# Fitting a minibinder to an archaeal flavodoxin-like protein

How can a small protein cover a surface that mixes oily side chains with charged ones? Burying nonpolar groups is favorable, but taking water away from a charge is costly unless a partner replaces it. A site on an archaeal flavodoxin-like domain-containing protein poses this problem to a 93-residue minibinder. Every structure and outcome here is predicted, and none comes from measurement.

Target sequence: MKILVAYYSRTGTTRTVGEALAKELGADRDEIVDLKKRTGLRPIRFLIAGRDAMAKKLTDIRFERPAEEYDLVVIGTPVWAGKITPAVRTYLSSQRLEGKRVAFFCTNEFSHEGVFEEMKKMIPNSIFVGALGVPAKEVKSGAYVEKVKQFADNLRKQTAPNP

Starting binder: MDVLRVPALDLSDADLARLIRFLLRLDAKVEARGRRHGLTEDEIDAAMAFIVFMPAALLYAPVGPGEDPEVVVRVRENGDDLTVTMERRPRRR

Folding the sequences together gives this model.
Amino acid sequence: MKILVAYYSRTGTTRTVGEALAKELGADRDEIVDLKKRTGLRPIRFLIAGRDAMAKKLTDIRFERPAEEYDLVVIGTPVWAGKITPAVRTYLSSQRLEGKRVAFFCTNEFSHEGVFEEMKKMIPNSIFVGALGVPAKEVKSGAYVEKVKQFADNLRKQTAPNP
Amino acid sequence: MDVLRVPALDLSDADLARLIRFLLRLDAKVEARGRRHGLTEDEIDAAMAFIVFMPAALLYAPVGPGEDPEVVVRVRENGDDLTVTMERRPRRR
């Protein structure tokens, strides 16, 4: 079974979770790069980024591993203003995942309500096998490690008889 | 205590200017405290991203018919403690 863990990360929080998950699953990893430059004063950049996510905008992205070559694809995003990021939105809209097993994860500061439902709606012909939300404070404290291990175990049980 | 009140519908130029100035003041307070506590530039950046994404989400949430909500952000300082609270509520003038 070929497993891919693909994610976008602005400052490394989502990357940390994605790397740990790929290690637990013995998966390839692929970091989605958002090619849009976000310049200017820090709070203005974040206000515009939040607007873009709320408006469901797409962006130019780069990634290296075609998701269609994998049996299980795990897709991760930070949560911006209650939504997935433009980079992950573009990735989901561009990948051929029909009939593939997919799982999601996100990192969030306060809530991920509705995020995984939105992601599922973007790839309706895939086989959803699980999702994990990780508060950013748990990444900092290390509490995410046990959650990632449990999530990986659950994915193995759902995707193979002998994980 | 520093308080921002802005309408969720049809922000005027004056409302936008107040919002930007408020966020710049908050950014400076968060940065100063982060540096005093040994936070990295990335950690300070993450804290500000969180703080800005919350009022953005509240401002851009759908507005029902006849509603005219406002977003209220409050910043309280107690020494090095910085408390930020945010809510969306009906506006009354």
């Amino acid at each position: 079974m070929k497993i891919l863990v693909a994610y976008y990360s602005r400052t490394g929080t989502t990357r940390t979770v994605g790397e740990a998950l790929a290690k637990e699953l013995g998966a390839d990893r692929d970091e989605i790069v958002d090619l849009k430059k976000r310049t200017g004063l820090r709070p203005i950049r974040f206000l515009i980024a939040g607007r873009d996510a709320m408006a469901k905008k797409l962006t130019d992205i780069r990634f290296e591993r075609p998701a269609e070559e994998y049996d299980l694809v795990v897709i991760g995003t930070p949560v911006w203003a209650g939504k997935i990021t433009p980079a992950v939105r573009t990735y989901l809209s561009s990948q051929r995942l029909e009939g593939k097993r997919v799982a999601f994860f996100c990192t969030n500061e306060f809530s991920h309500e509705g995020v995984f439902e939105e992601m599922k709606k973007m790839i309706p012909n895939s086989i959803f096998v699980g999702a994990l939300g990780v508060p950013a404070k748990e990444v900092k404290s290390g509490a995410y490690v046990e959650k990632v291990k449990q999530f990986a175990d659950n994915l193995r049980k759902q995707t193979a008889p002998n994980p | 205590m520093d308080v921002l009140r802005v309408p969720a519908l049809d922000l005027s130029d004056a409302d936008l200017a107040r919002l930007i100035r408020f966020l710049l003041r908050l950014d400076a307070k968060v940065e100063a405290r982060g540096r005093r506590h040994g936070l990295t530039e990335d950690e300070i950046d993450a804290a500000m991203a969180f703080i800005v994404f919350m009022p953005a989400a509240l401002l851009y949430a759908p507005v029902g018919p006849g509603e005219d909500p406002e977003v209220v952000v409050r910043v309280r300082e107690n020494g090095d403690d910085l408390t930020v609270t945010m809510e969306r509520r009906p506006r009354r003038r």

At the start, the binder's helix 1 lies against target Leu41, Arg42 and Pro43. Helix 2 crosses target Phe46 and reaches Trp80, Ala81 and Phe110. Each trial mutates the best design so far, called the parent, and is judged against it.

## Trial 1: D42E and M54R

With D42E and M54R, the design is far more likely to bind, by the model. Binder Asp42 has no steady contact, whereas the longer Glu42 just grazes target Thr11. Binder Met54 rests on target Phe110, but Arg54 finds no consistent partner here. Farther along helix 2, Ala56 gains contact with target Gly50, and Tyr60 with target Leu47. The helix may be seated better, though neither mutation can be credited alone. Both are carried forward.

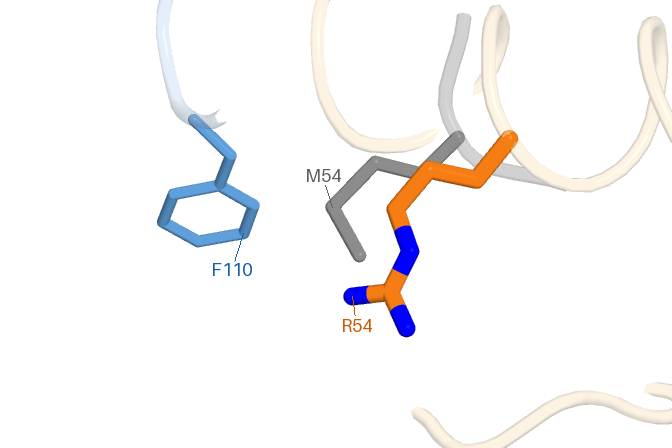
M54R beside target Phe110, with the old side chain gray, the new one orange and the target residue blue. In every panel, a dashed line is a polar contact in that particular model; the text counts only contacts that most of the models share.

## Trial 2: L19F

L19F is inferior by the score and is dropped. Leucine and phenylalanine both meet target Leu47 from helix 1, and binder Arg54 even gains contact with target Phe110. The rigid ring may fit less comfortably, but the contacts do not explain the decline.

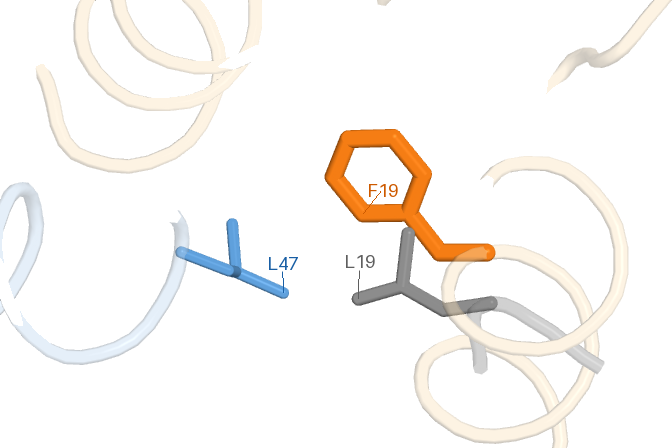
L19F beside target Leu47.

## Trial 3: F53W and A57E

The model makes the variant with F53W and A57E far less likely to bind, so the parent stays. Binder Phe53 nestles among target Phe46, Ala49, Gly50, Trp80 and Ala81. Tryptophan loses target Ala49 but forms a hydrogen bond to the backbone of Phe46. Binder Glu57 keeps alanine's contact with target Ala81 and adds a hydrogen bond to the backbone of Gly82.

Elsewhere, binder Asp45 loses its salt bridge to target Arg45, and the packing gained in trial 1 disappears. The larger side chains may displace helix 2, costing more than their hydrogen bonds return.

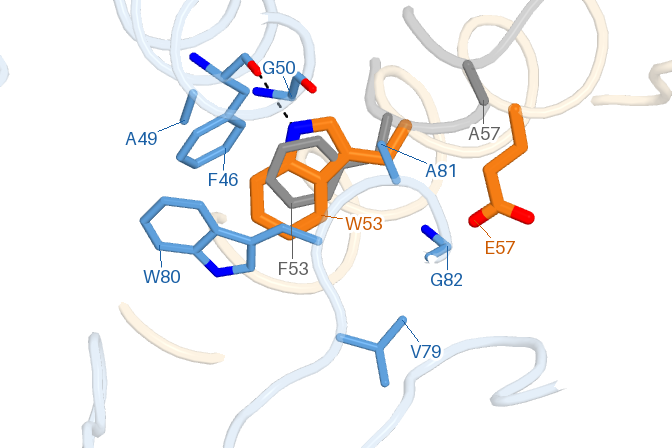
F53W and A57E among target Phe46, Ala49, Gly50, Trp80, Ala81 and Gly82.

## Trial 4: D27E

By the score, D27E is far inferior and is rejected. On helix 1, Asp27 forms a salt bridge with target Arg42 and lies against Pro43. With glutamate, the binder cannot be placed reliably. The charge is unchanged, so the extra methylene probably upsets the geometry of the pairing.

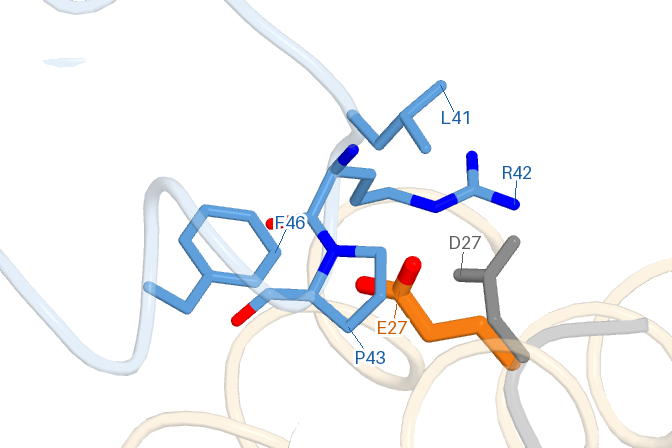
D27E laid onto the parent's pose, near target Leu41, Arg42, Pro43 and Phe46.

## Trial 5: L11M and D15E

Together, L11M and D15E give a design that is superior by the score and becomes the parent. Binder position 11 is in a loop and position 15 in helix 1, and neither touches the target steadily before or after. Glutamate generally suits helices better than aspartate, so an effect on the binder's own fold is possible, but no contact accounts for the gain.

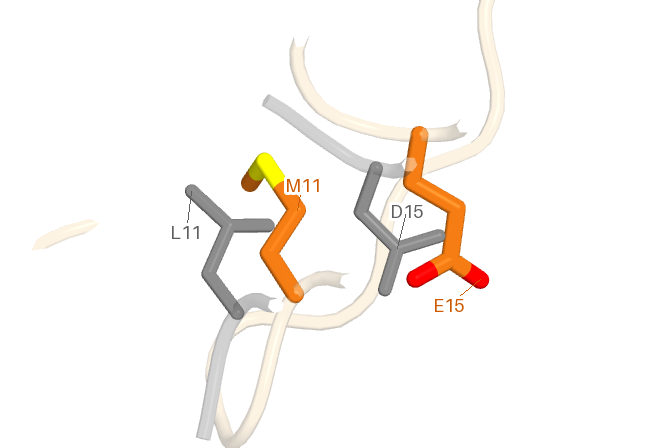
L11M and D15E, with no target residue near enough to draw.

## Trial 6: L19I and F50M

The L19I and F50M variant is about as likely to bind as the parent, by the model, and is not adopted. Binder Ile19 only brushes target Leu47, where leucine packs against it. On helix 2, Met50 preserves phenylalanine's contacts with target Glu109 and Phe110. Both positions seem to accept another nonpolar side chain, although opposing effects could be cancelling.

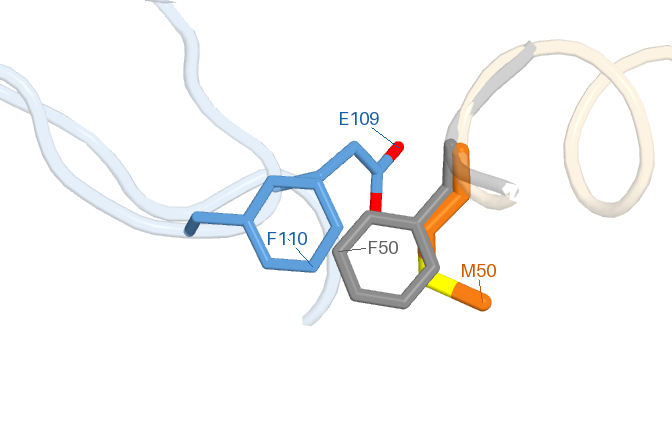
F50M beside target Glu109 and Phe110.

## Trial 7: F50R and V52A

Combining F50R with V52A leaves the design far inferior by the score, and the parent stands. Binder Phe50 covers target Glu109 and Phe110, while Val52 fits against target Pro43, Phe46 and Leu47. The variant has no dependable placement. Arginine could in principle pair with target Glu109, but it brings charge to a packing position, and alanine supplies less nonpolar surface than valine. Either could be responsible.

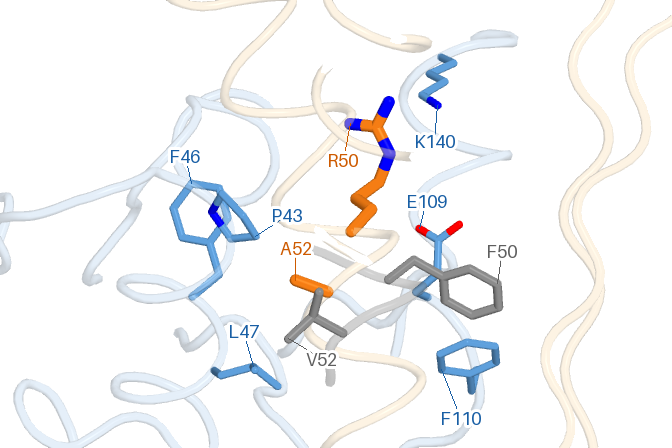
F50R and V52A with target Pro43, Phe46, Leu47, Glu109 and Phe110.

## Trial 8: D45E and M48F

With D45E and M48F, binding is far less likely by the model, and neither is kept. On the parent's helix 2, Asp45 pairs with target Arg10 and touches Phe46, while Met48 lies across target Arg42 and Phe46. The variant's position on the target is uncertain. A longer acid and a rigid ring may crowd a region suited to a short acid and a flexible chain.

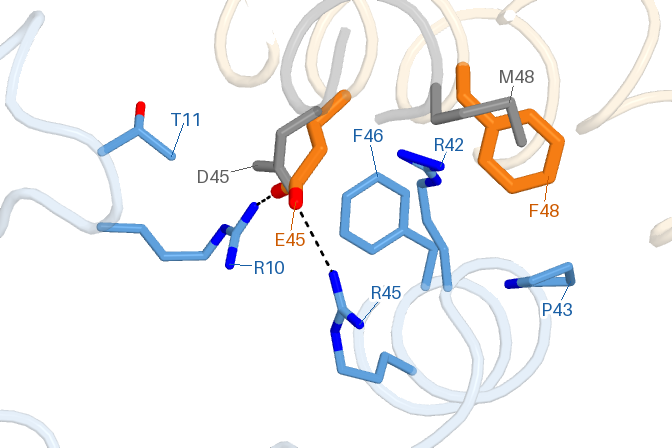
D45E and M48F near target Arg10, Arg42, Arg45 and Phe46.

## Trial 9: E31R

E31R is far inferior by the score and is discarded. Glu31, on helix 1, joins binder Asp27 and Glu41 in forming salt bridges with target Arg42. Reversing its charge leaves no convincing arrangement of the complex, plausibly because attraction becomes repulsion.

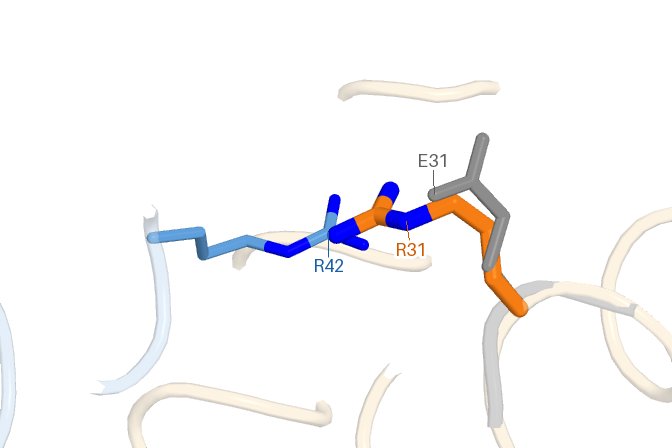
E31R laid onto the parent's pose, beside target Arg42.

## Trial 10: A57L and A61F

A design carrying A57L and A61F is much less likely to bind, by the model, so the parent remains. Binder Ala57 sits against target Ala81, and Ala61, in the loop beyond helix 2, skims target Met54. The model cannot settle the variant on the target. There may be too little room for the added bulk at one or both positions.

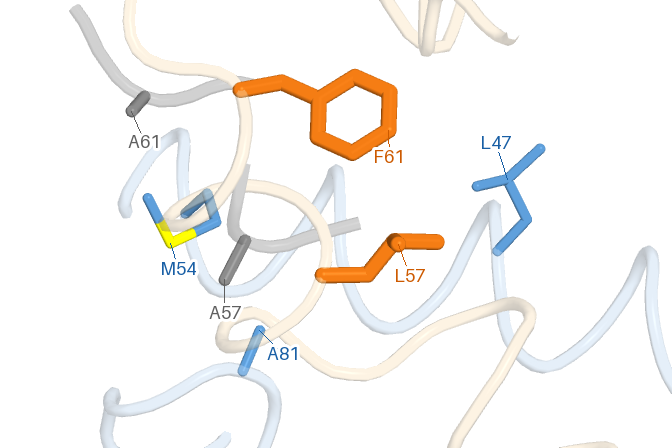
A57L and A61F laid onto the parent's pose, near target Leu47, Met54 and Ala81.

## Trial 11: D45F and A49V

The pair D45F and A49V proves far inferior by the score and is set aside. Binder Asp45 and Ala49 both touch target Phe46 in the parent, but the variant yields no trustworthy complex. Phenylalanine cannot replace the salt bridge to target Arg10, and either larger side chain may collide with the target's ring.

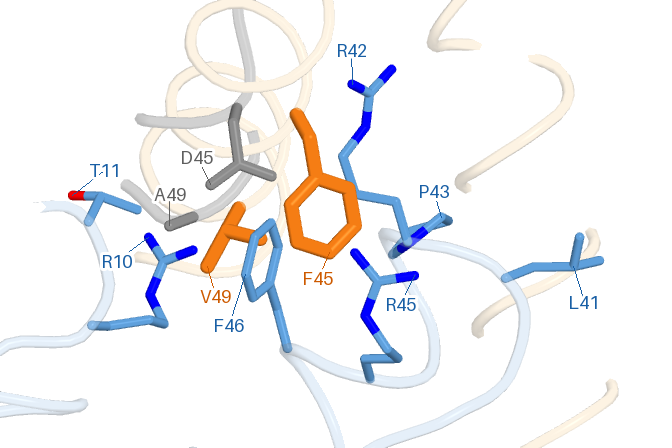
D45F and A49V laid onto the parent's pose, near target Arg10, Arg42, Arg45 and Phe46.

## Trial 12: M11L and A57G

By the model, M11L with A57G is far less likely to bind, and the parent is retained. Binder Met11 has no steady target contact, whereas Ala57 meets target Ala81. No reliable pose emerges for the variant. Leu11 is compatible with earlier parents, so suspicion falls on glycine, which removes a methyl group and tends to loosen helices. The trial does not isolate it, however.

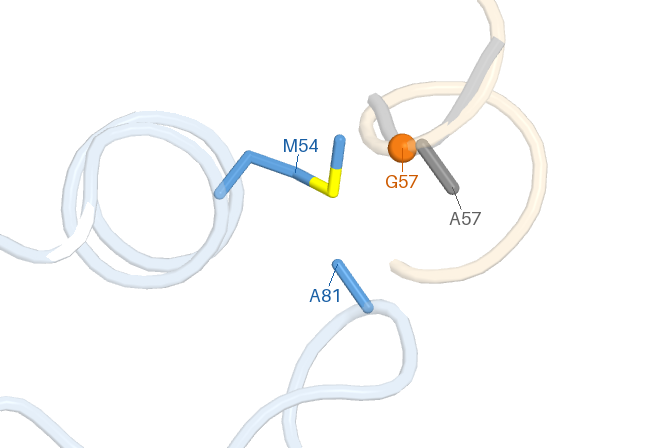
A57G near target Met54 and Ala81.

## Trial 13: A49G

A49G is inferior by the score and is not kept. Binder Ala49 presses its methyl group against target Phe46, which glycine scarcely reaches. Binder Asp45 gains contact with target Arg42, apparently too little to offset the lost packing or a more flexible helix 2.

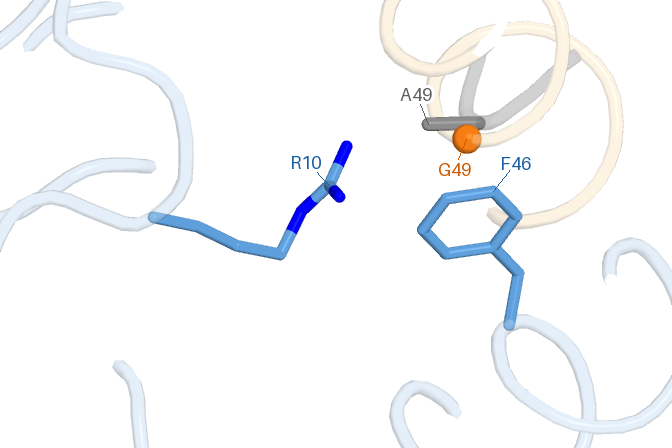
A49G near target Arg10 and Phe46.

## Trial 14: D27W and D45Y

D27W and D45Y make binding far less likely, by the model, and both are rejected. The binder adopts a different pose, with Trp27 against target Leu41 and Pro43, and Tyr45 only glancing off target Arg42 and Pro43. The aspartates' salt bridges to target Arg42 and Arg10 are gone, and aromatic bulk seems a poor substitute.

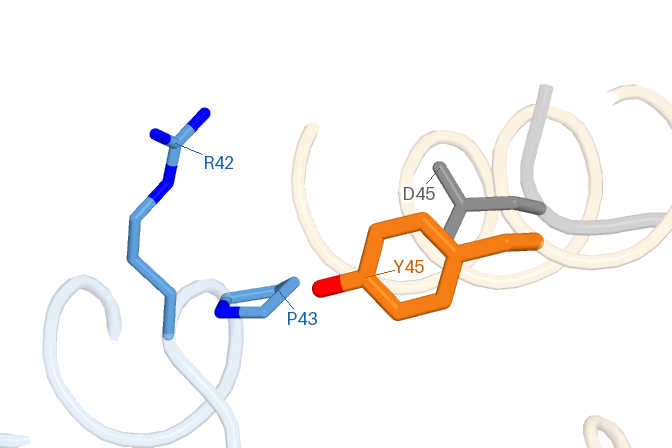
D45Y near target Arg42 and Pro43, with the parent laid onto the variant's pose.

## Trial 15: P55V

P55V is superior by the score and is carried forward. Neither residue makes steady contact with the target, and binder Leu23 loses a contact with target Leu47, so the interface offers no explanation. Position 55 lies within helix 2, where proline cannot donate a backbone hydrogen bond. Valine can, and may steady the helix.

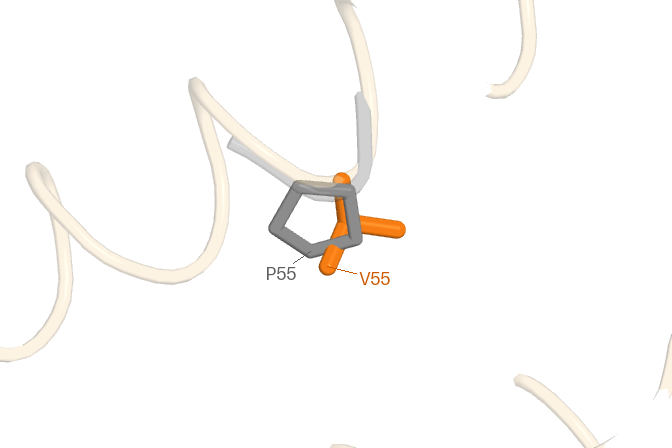
P55V, with no target residue near enough to draw.

## What the target asks of a binder

The best design combines L11M, D15E, D42E, M54R and P55V. By the model, it is far more likely to bind than the start, and its interface is predicted with confidence, with binder Arg54 now resting on target Phe110.

Final binder: MDVLRVPALDMSDAELARLIRFLLRLDAKVEARGRRHGLTEEEIDAAMAFIVFRVAALLYAPVGPGEDPEVVVRVRENGDDLTVTMERRPRRR

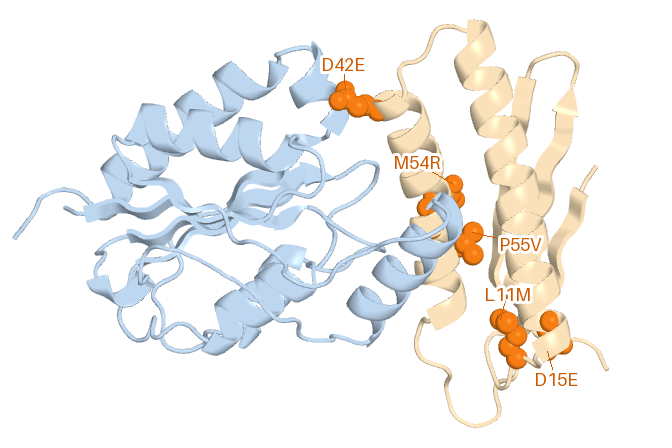
The final complex, with the target pale blue, the binder pale orange and the side chains that differ from the start as orange spheres.

The predictions favor a nonpolar center bordered by acids. On helix 2, Met48, Ala49, Val52 and Phe53 surround target Phe46, and Phe53 also reaches Trp80. A small Ala57 meets target Ala81, phenylalanine or perhaps methionine at position 50 covers target Phe110, and Tyr60 lies against target Arg51 and Met54. Helix 1 adds aliphatic packing through Leu19, Ile20, Leu23 and Leu24. At the border, binder Asp27, Glu31 and Glu41 pair with target Arg42, Asp45 with target Arg10, and Glu43 with target Lys140.

The predictions disfavor lengthening binder Asp27, reversing the charge of Glu31, trimming Ala49 to glycine or placing phenylalanine at position 19. Paired mutations also caution against replacing Asp45, Val52, Phe53 or Ala57, though their separate effects are unresolved. The favored course is to preserve the central packing and salt bridges while varying peripheral positions, including those that may support the binder's helices.